# A minibinder on the helical face of a GTP-binding protein

A histidine, able both to pack against nonpolar groups and to form hydrogen bonds, sat on the helical surface we are going to look at. It belonged to our target, a GTP-binding protein from Pseudomonadota, or possibly one domain of it.

Here is the target: MNIEHHDLIHELPEHRERIHQLLTSNTHFSRLFDEYHQVTKEVERLEGLGMPVTDESISTMKGTRLKLKDELYAMIQHS

And here is the starting minibinder, 76 residues long: SSEAEYYERELRKLARRATKVLEELEKAGGKSEELKREFRELLKKMAEYMEKSGEPPESLAALFIINAELGEKLNQ

Co-folded model of the target and the binder:
């Protein structure tokens, strides 16, 4: 099955229960989760339009995506 | 828009209630037909409101998917 956008519940299946808890109860996590997917969709859209990989705006968005993923993963692994 | 924001807020309320119903159903050993019926009605309403909101945030879509998967396990 081809998923048009990739999300964390499919990328991190081993953390699904924890993600469920956070999405249900933690507004900050939910906001970051949405931001991660929003920036991911925009990067994929621009790459699909043929923007060069060296484009500064795409590079900045990939950095933002990585920072968001790190923050989300830290909250998931809280121990 | 304000209409999409309304359905998004209602979706979050439905998701929280659905999670609570699943917790109550787990405590009942999966044996309450009233809780099963309520859970199914909640999922149906969530699906309706997701359609009406247009493009719901991924956090709400993920909650719906996970709750639907958990409900399917209870039918087994």
């Amino acid at each position: 099955m081809n998923i048009e956008h990739h999300d964390l519940i499919h990328e991190l299946p081993e953390h699904r229960e924890r993600i469920h808890q956070l999405l249900t109860s933690n507004t900050h996590f939910s906001r970051l989760f949405d931001e991660y997917h929003q920036v991911t969709k925009e990067v994929e859209r621009l790459e699909g339009l043929g923007m060069p990989v060296t484009d500064e705006s795409i590079s900045t968005m990939k950095g933002t995506r990585l920072k968001l993923k790190d923050e989300l993963y830290a909250m998931i692994q809280h121990s | 828009s304000s209409e999409a924001e309304y359905y998004e807020r209602e979706l979050r309320k439905l998701a929280r209630r659905a999670t609570k119903v699943l917790e109550e159903l787990e405590k009942a050993g999966g044996k309450s037909e009233e809780l099963k019926r309520e859970f199914r009605e909640l999922l149906k309403k969530m699906a309706e409101y997701m359609e009406k909101s247009g493009e719901p945030p991924e956090s709400l879509a993920a909650l719906f998917i996970i709750n639907a998967e958990l409900g399917e396990k209870l039918n087994q």

Every structure and every effect on binding came from computation, not experiment.

That histidine was the target's H20. The binder laid its third helix across the site, from the target's F33 and D34, past I9 and L23, to R16 and H20. Its first helix reached the target's T24.

## Around the target's histidines

The first design changed T to D at position 19 and L to M at position 70: a worse binder, by prediction. In helix 1, threonine had rested against the target's T24, which aspartate only grazed. In helix 3, methionine made fuller contact with the target's H20 than leucine had. This comparison alone could not separate the edits.

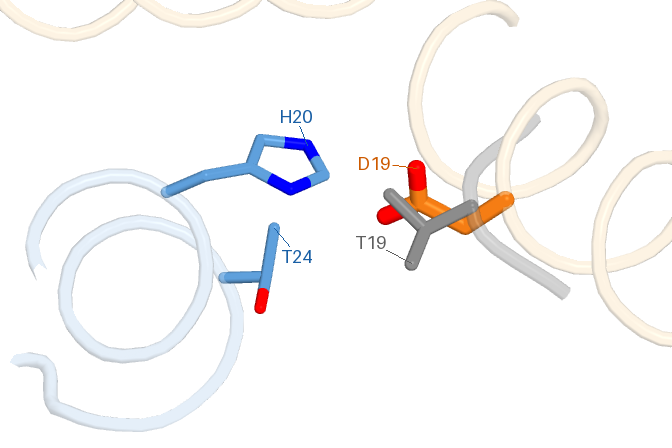
T to D at position 19 beside target H20 and T24, with the old side chain gray, the new one orange and target residues blue. Only one of the repeated predictions is pictured each time, with dashes for its possible hydrogen bonds; the text follows the consensus of the predictions, so the two can differ.

With E to A at position 58 and N to L at position 67, predicted affinity rose above that of the starting design. Both sat in helix 3. Alanine kept the packing against the target's F33 and H37 and the backbone hydrogen bond to D34, while removing a negative charge near the target's D7. Leucine gave up a hydrogen bond to the target's H20, and the binder's L63 lost contact with T24. Relief of charge repulsion was a plausible explanation, though neither edit was tested alone. Both were carried forward.

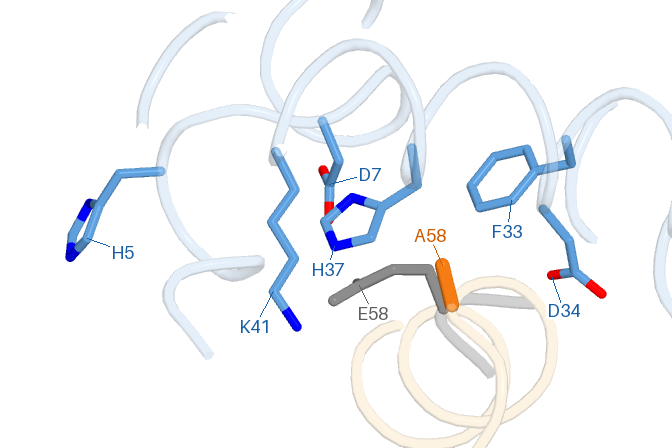
E to A at position 58, with target H5, D7, F33, D34, H37 and K41.

For L to M at position 70 alone, the modelled interface was likely on a par with the best design so far. Methionine again lay against the target's H20, which leucine only brushed, but the extra contact brought no evident benefit. Leucine stayed.

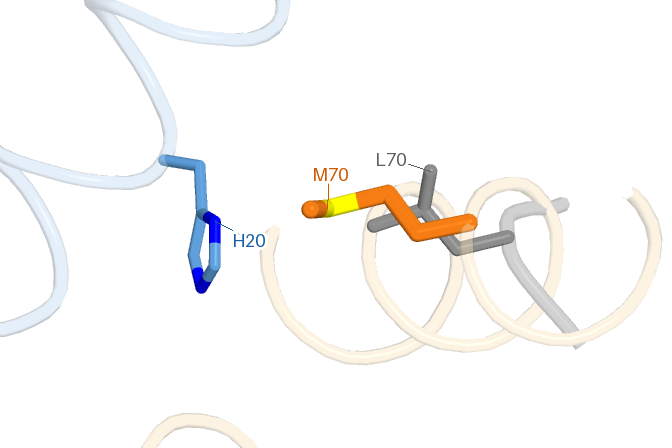
L to M at position 70, beside target H20.

Against the best design so far, L to P at position 70 lost heavily on predicted binding. The binder could not be placed reliably, so there were no new contacts to read. Proline lacks the backbone hydrogen that a helix needs for its hydrogen bonds, and it may have disrupted helix 3.

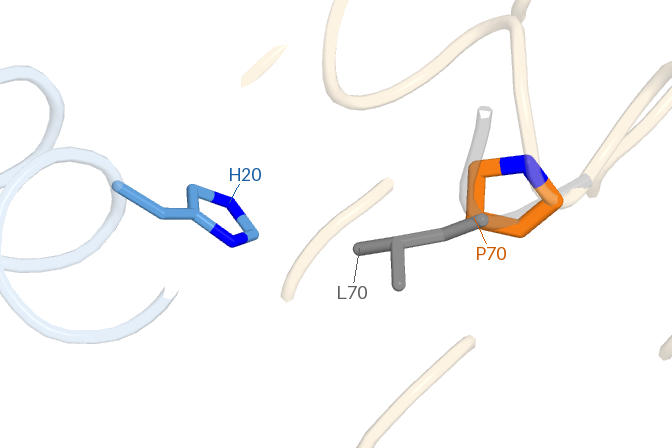
L to P at position 70, laid onto the earlier design's pose beside target H20.

## Helix 3 and its supporting helices

Changing L to K at position 63, in helix 3, sent predicted binding sharply downward. Leucine had nestled against the target's L23. Lysine kept that contact, hydrogen-bonded to the same residue's backbone and reached H20. Meanwhile the binder's L67 gained contact with H20, and its I66 lost the target's R16. Partly burying a charge may have cost more than the hydrogen bond returned.

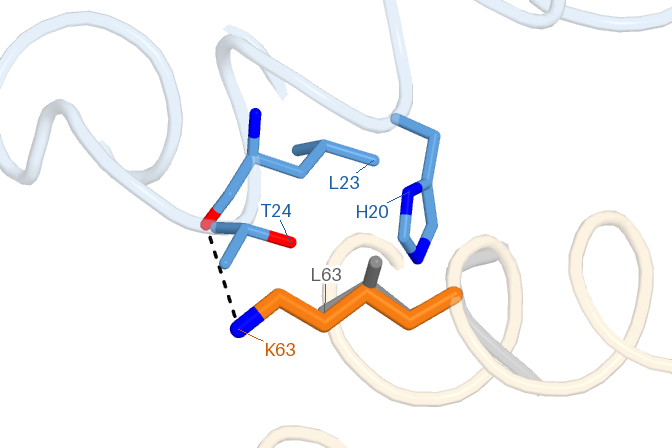
L to K at position 63, with target H20, L23 and T24.

With F to Y at position 39, the binder was predicted to hold the target more firmly. This helix 2 position had no consistent contact with the target before or after gaining its hydroxyl group, so the contacts did not explain the improvement. Y39 joined A58 and L67 in the best design so far.

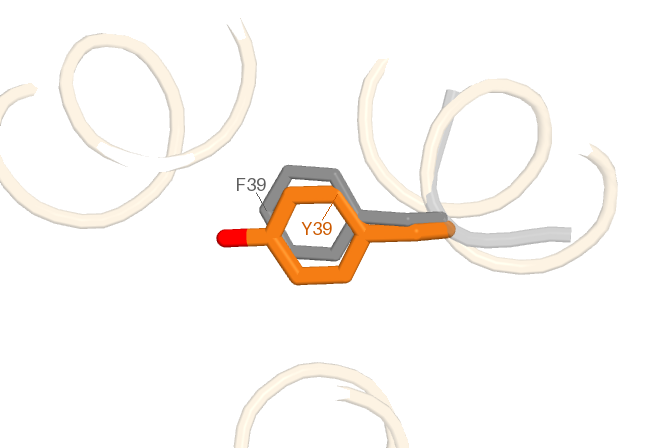
F to Y at position 39, with no target residue near enough to draw.

Next came L to M at position 63 with I to E at position 65: a far worse binder, as computed. Methionine touched the target's T24 as well as L23. Glutamate, also in helix 3, kept isoleucine's contact with the target's I9 and added a hydrogen bond to H10. Again the binder's L67 gained H20 while its I66 lost the target's R16, which suggested a shift in how the helix sat.

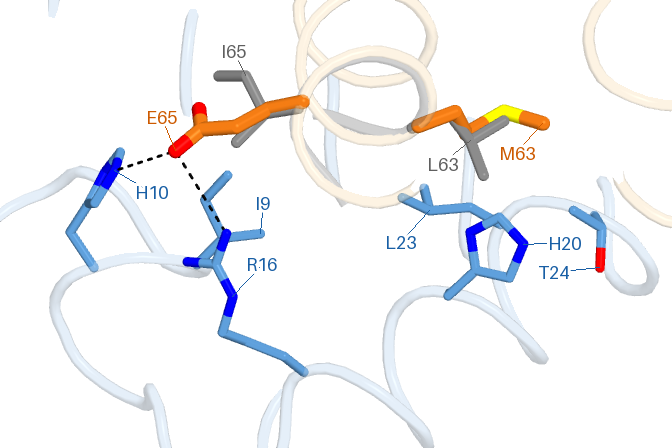
L to M at position 63 and I to E at position 65, with target I9, H10, R16, H20, L23 and T24.

With R to Y at position 16 of the binder, predicted affinity roughly matched the best design so far. In helix 1, arginine had scarcely reached the target's T24, whereas tyrosine leaned against it. The added contact apparently counted for little, and the edit was not kept.

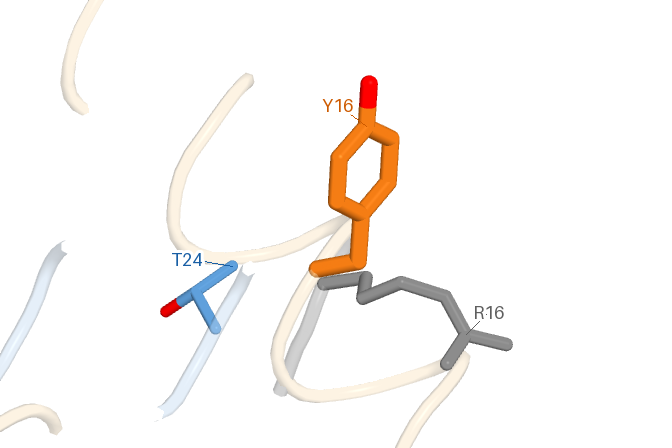
R to Y at binder position 16, beside target T24.

For L to M at position 63 alone, the modelled interface was likely far poorer than that of the best design so far. Methionine added the target's T24 to its contact with L23, and the binder's L67 gained H20. But the binder's T19 stopped packing against H20, and its I66 against the target's R16. An uncharged replacement had now fared badly too, so I would infer that leucine's shorter, branched shape suited this spot better than a long, flexible chain.

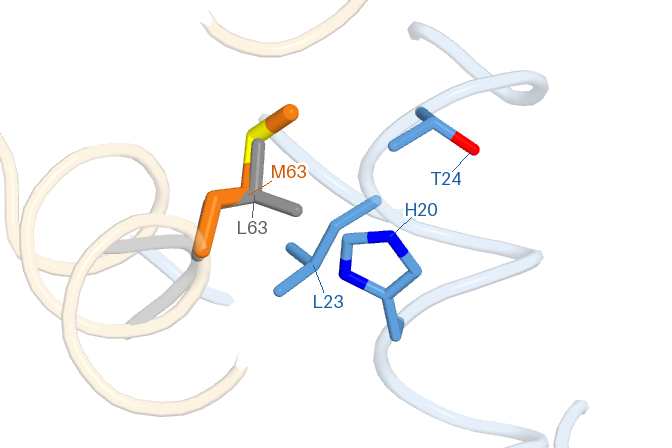
L to M at position 63, with target H20, L23 and T24.

Against the best design so far, I to E at position 65 with L to M at position 70 likely tied on predicted binding. Glutamate again kept the target's I9 and hydrogen-bonded to H10, while methionine settled against H20. Neither edit was kept. Position 65 seemed to tolerate a charge, perhaps because glutamate's carbon stem could still cover I9.

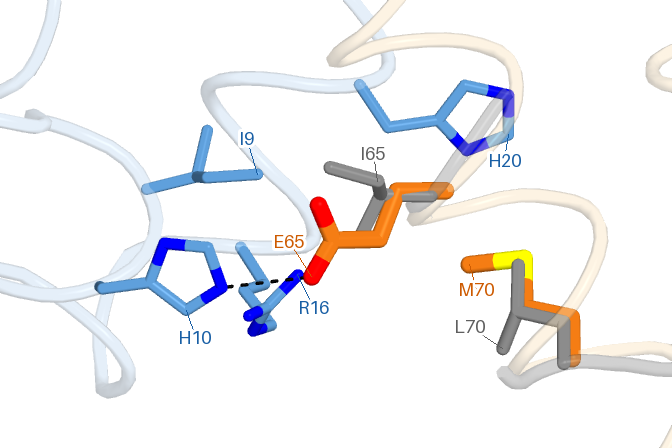
I to E at position 65 and L to M at position 70, with target I9, H10, R16 and H20.

Combining K to R at position 20 with L to M at position 63 moved predicted binding steeply downward. The binder's position 20, in helix 1, made no lasting target contact either way. Methionine once more spanned the target's L23 and T24, and packing against H20 passed from the binder's T19 to its L67. The methionine edit alone had already produced a large loss.

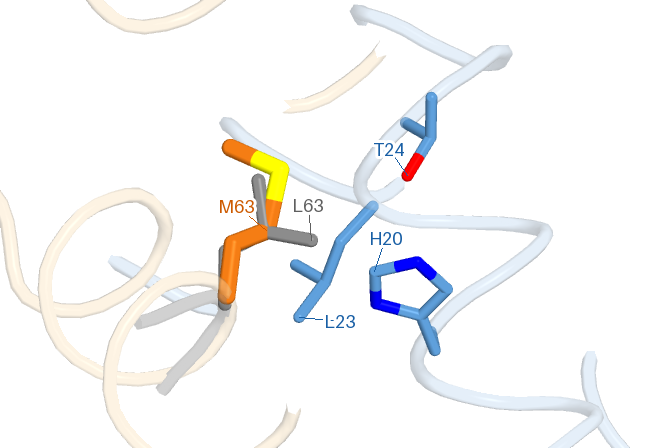
L to M at position 63, beside target H20, L23 and T24.

## Along the target's helix from R16 to T24

Another design changed R to N at position 12 and E to L at position 69: a much weaker binder, by prediction. Arginine, in helix 1, had only skimmed the target's L23, S30 and D34, while glutamate, in helix 3, had formed a salt bridge with the target's R16. No dependable arrangement of the new complex emerged. Losing the charge pair was a reasonable suspect, but neither edit was isolated.

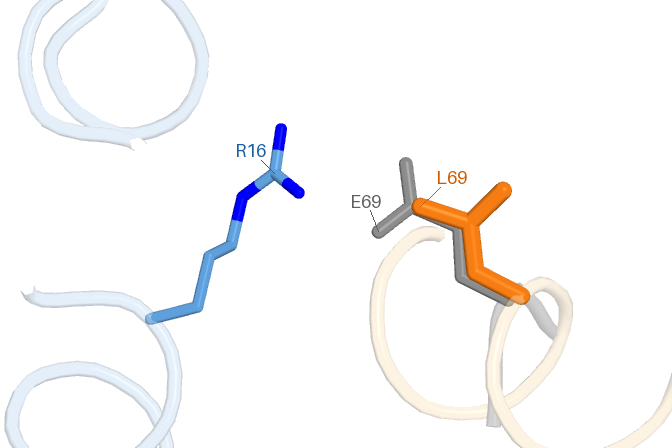
E to L at position 69, laid onto the earlier design's pose beside target R16.

When T to D at position 19 and L to M at position 70 were made on the updated binder, predicted affinity fell below the best design so far. Here threonine had hydrogen-bonded to the target's H20 and packed against both H20 and T24. Aspartate hydrogen-bonded to both but packed against neither. Methionine made its familiar closer contact with H20.

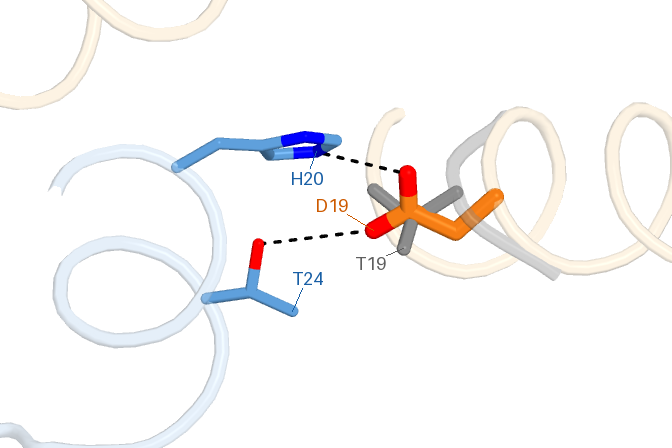
T to D at position 19, with target H20 and T24.

For T to D at position 19 alone, the modelled interface was likely worse than that of the best design so far. Aspartate made the same two hydrogen bonds and lost the same packing. Threonine's hydroxyl and methyl groups probably suited this partly polar patch better than a carboxylate, which is costly to pull out of water.

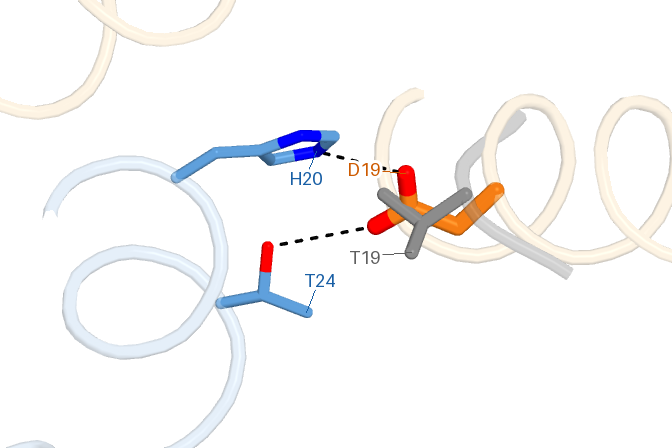
T to D at position 19, beside target H20 and T24.

Against the best design so far, L to M at position 63 with L to E at position 67 lost by a wide margin on predicted binding. The first leucine had rested on the target's L23, and the second had lightly touched H20. The new design's position on the target was too uncertain to interpret. Since methionine was already damaging alone, glutamate's share remained unknown.

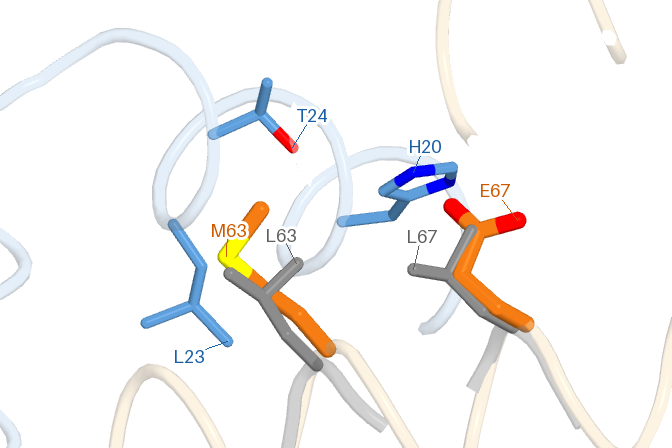
L to M at position 63 and L to E at position 67, laid onto the earlier design's pose with target H20, L23 and T24.

Changing R to D at position 16 and I to M at position 66 took predicted binding downward. Aspartate lost arginine's faint contact with the target's T24. Methionine, in helix 3, kept isoleucine's contacts with the target's R16 and H20 and added I9. The binder's L63 and L67 both gained packing against H20, while its T19 lost it. Either edit could have been responsible.

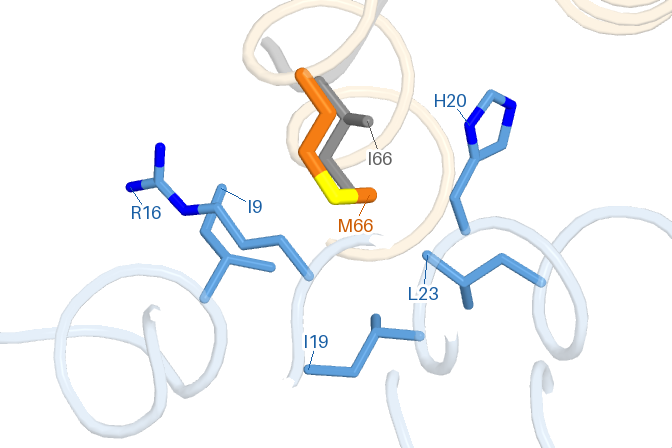
I to M at position 66, with target I9, R16, I19, H20 and L23.

## The whole interface

The best design overall carried F to Y at position 39, E to A at position 58 and N to L at position 67. It was predicted to bind far better than the start, with a confidently modelled interface.

Here is its sequence: SSEAEYYERELRKLARRATKVLEELEKAGGKSEELKREYRELLKKMAEYMEKSGEPPASLAALFIILAELGEKLNQ

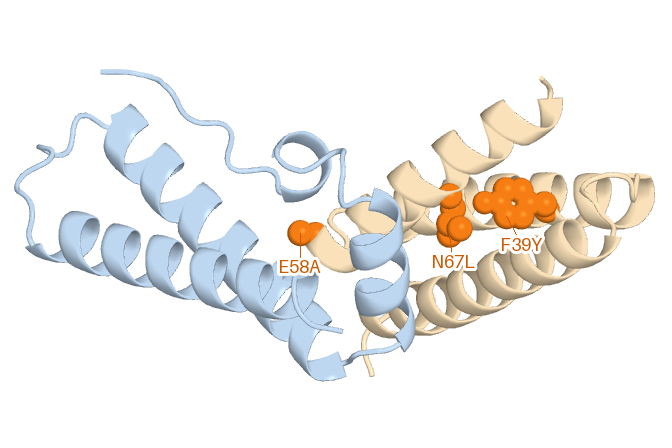
The final complex, with the target pale blue, the binder pale orange and side chains that differ from the start as orange spheres.

So what did this target want? The predictions favored an interface carried by the binder's third helix. A small, neutral A58 lay against the target's F33 and H37, and S59 hydrogen-bonded to D34. Nonpolar A62, I65 and I66 together covered the target's F33, I9, R16 and H20, and a branched leucine at position 63 met L23. Around these, the binder's T19 offered both packing and a hydrogen bond to H20, while its acidic E55, in a loop, and E69 paired with the target's K41 and R16, respectively. Away from the interface, tyrosine was preferred to phenylalanine at position 39.

The predictions argued against lysine or methionine at position 63, aspartate at 19 and proline at 70. Less certainly, they discouraged placing a negative charge near the target's D7 or giving up the salt bridge to its R16. Extra contacts alone did not improve predicted binding, and they often came at the expense of packing that was already there.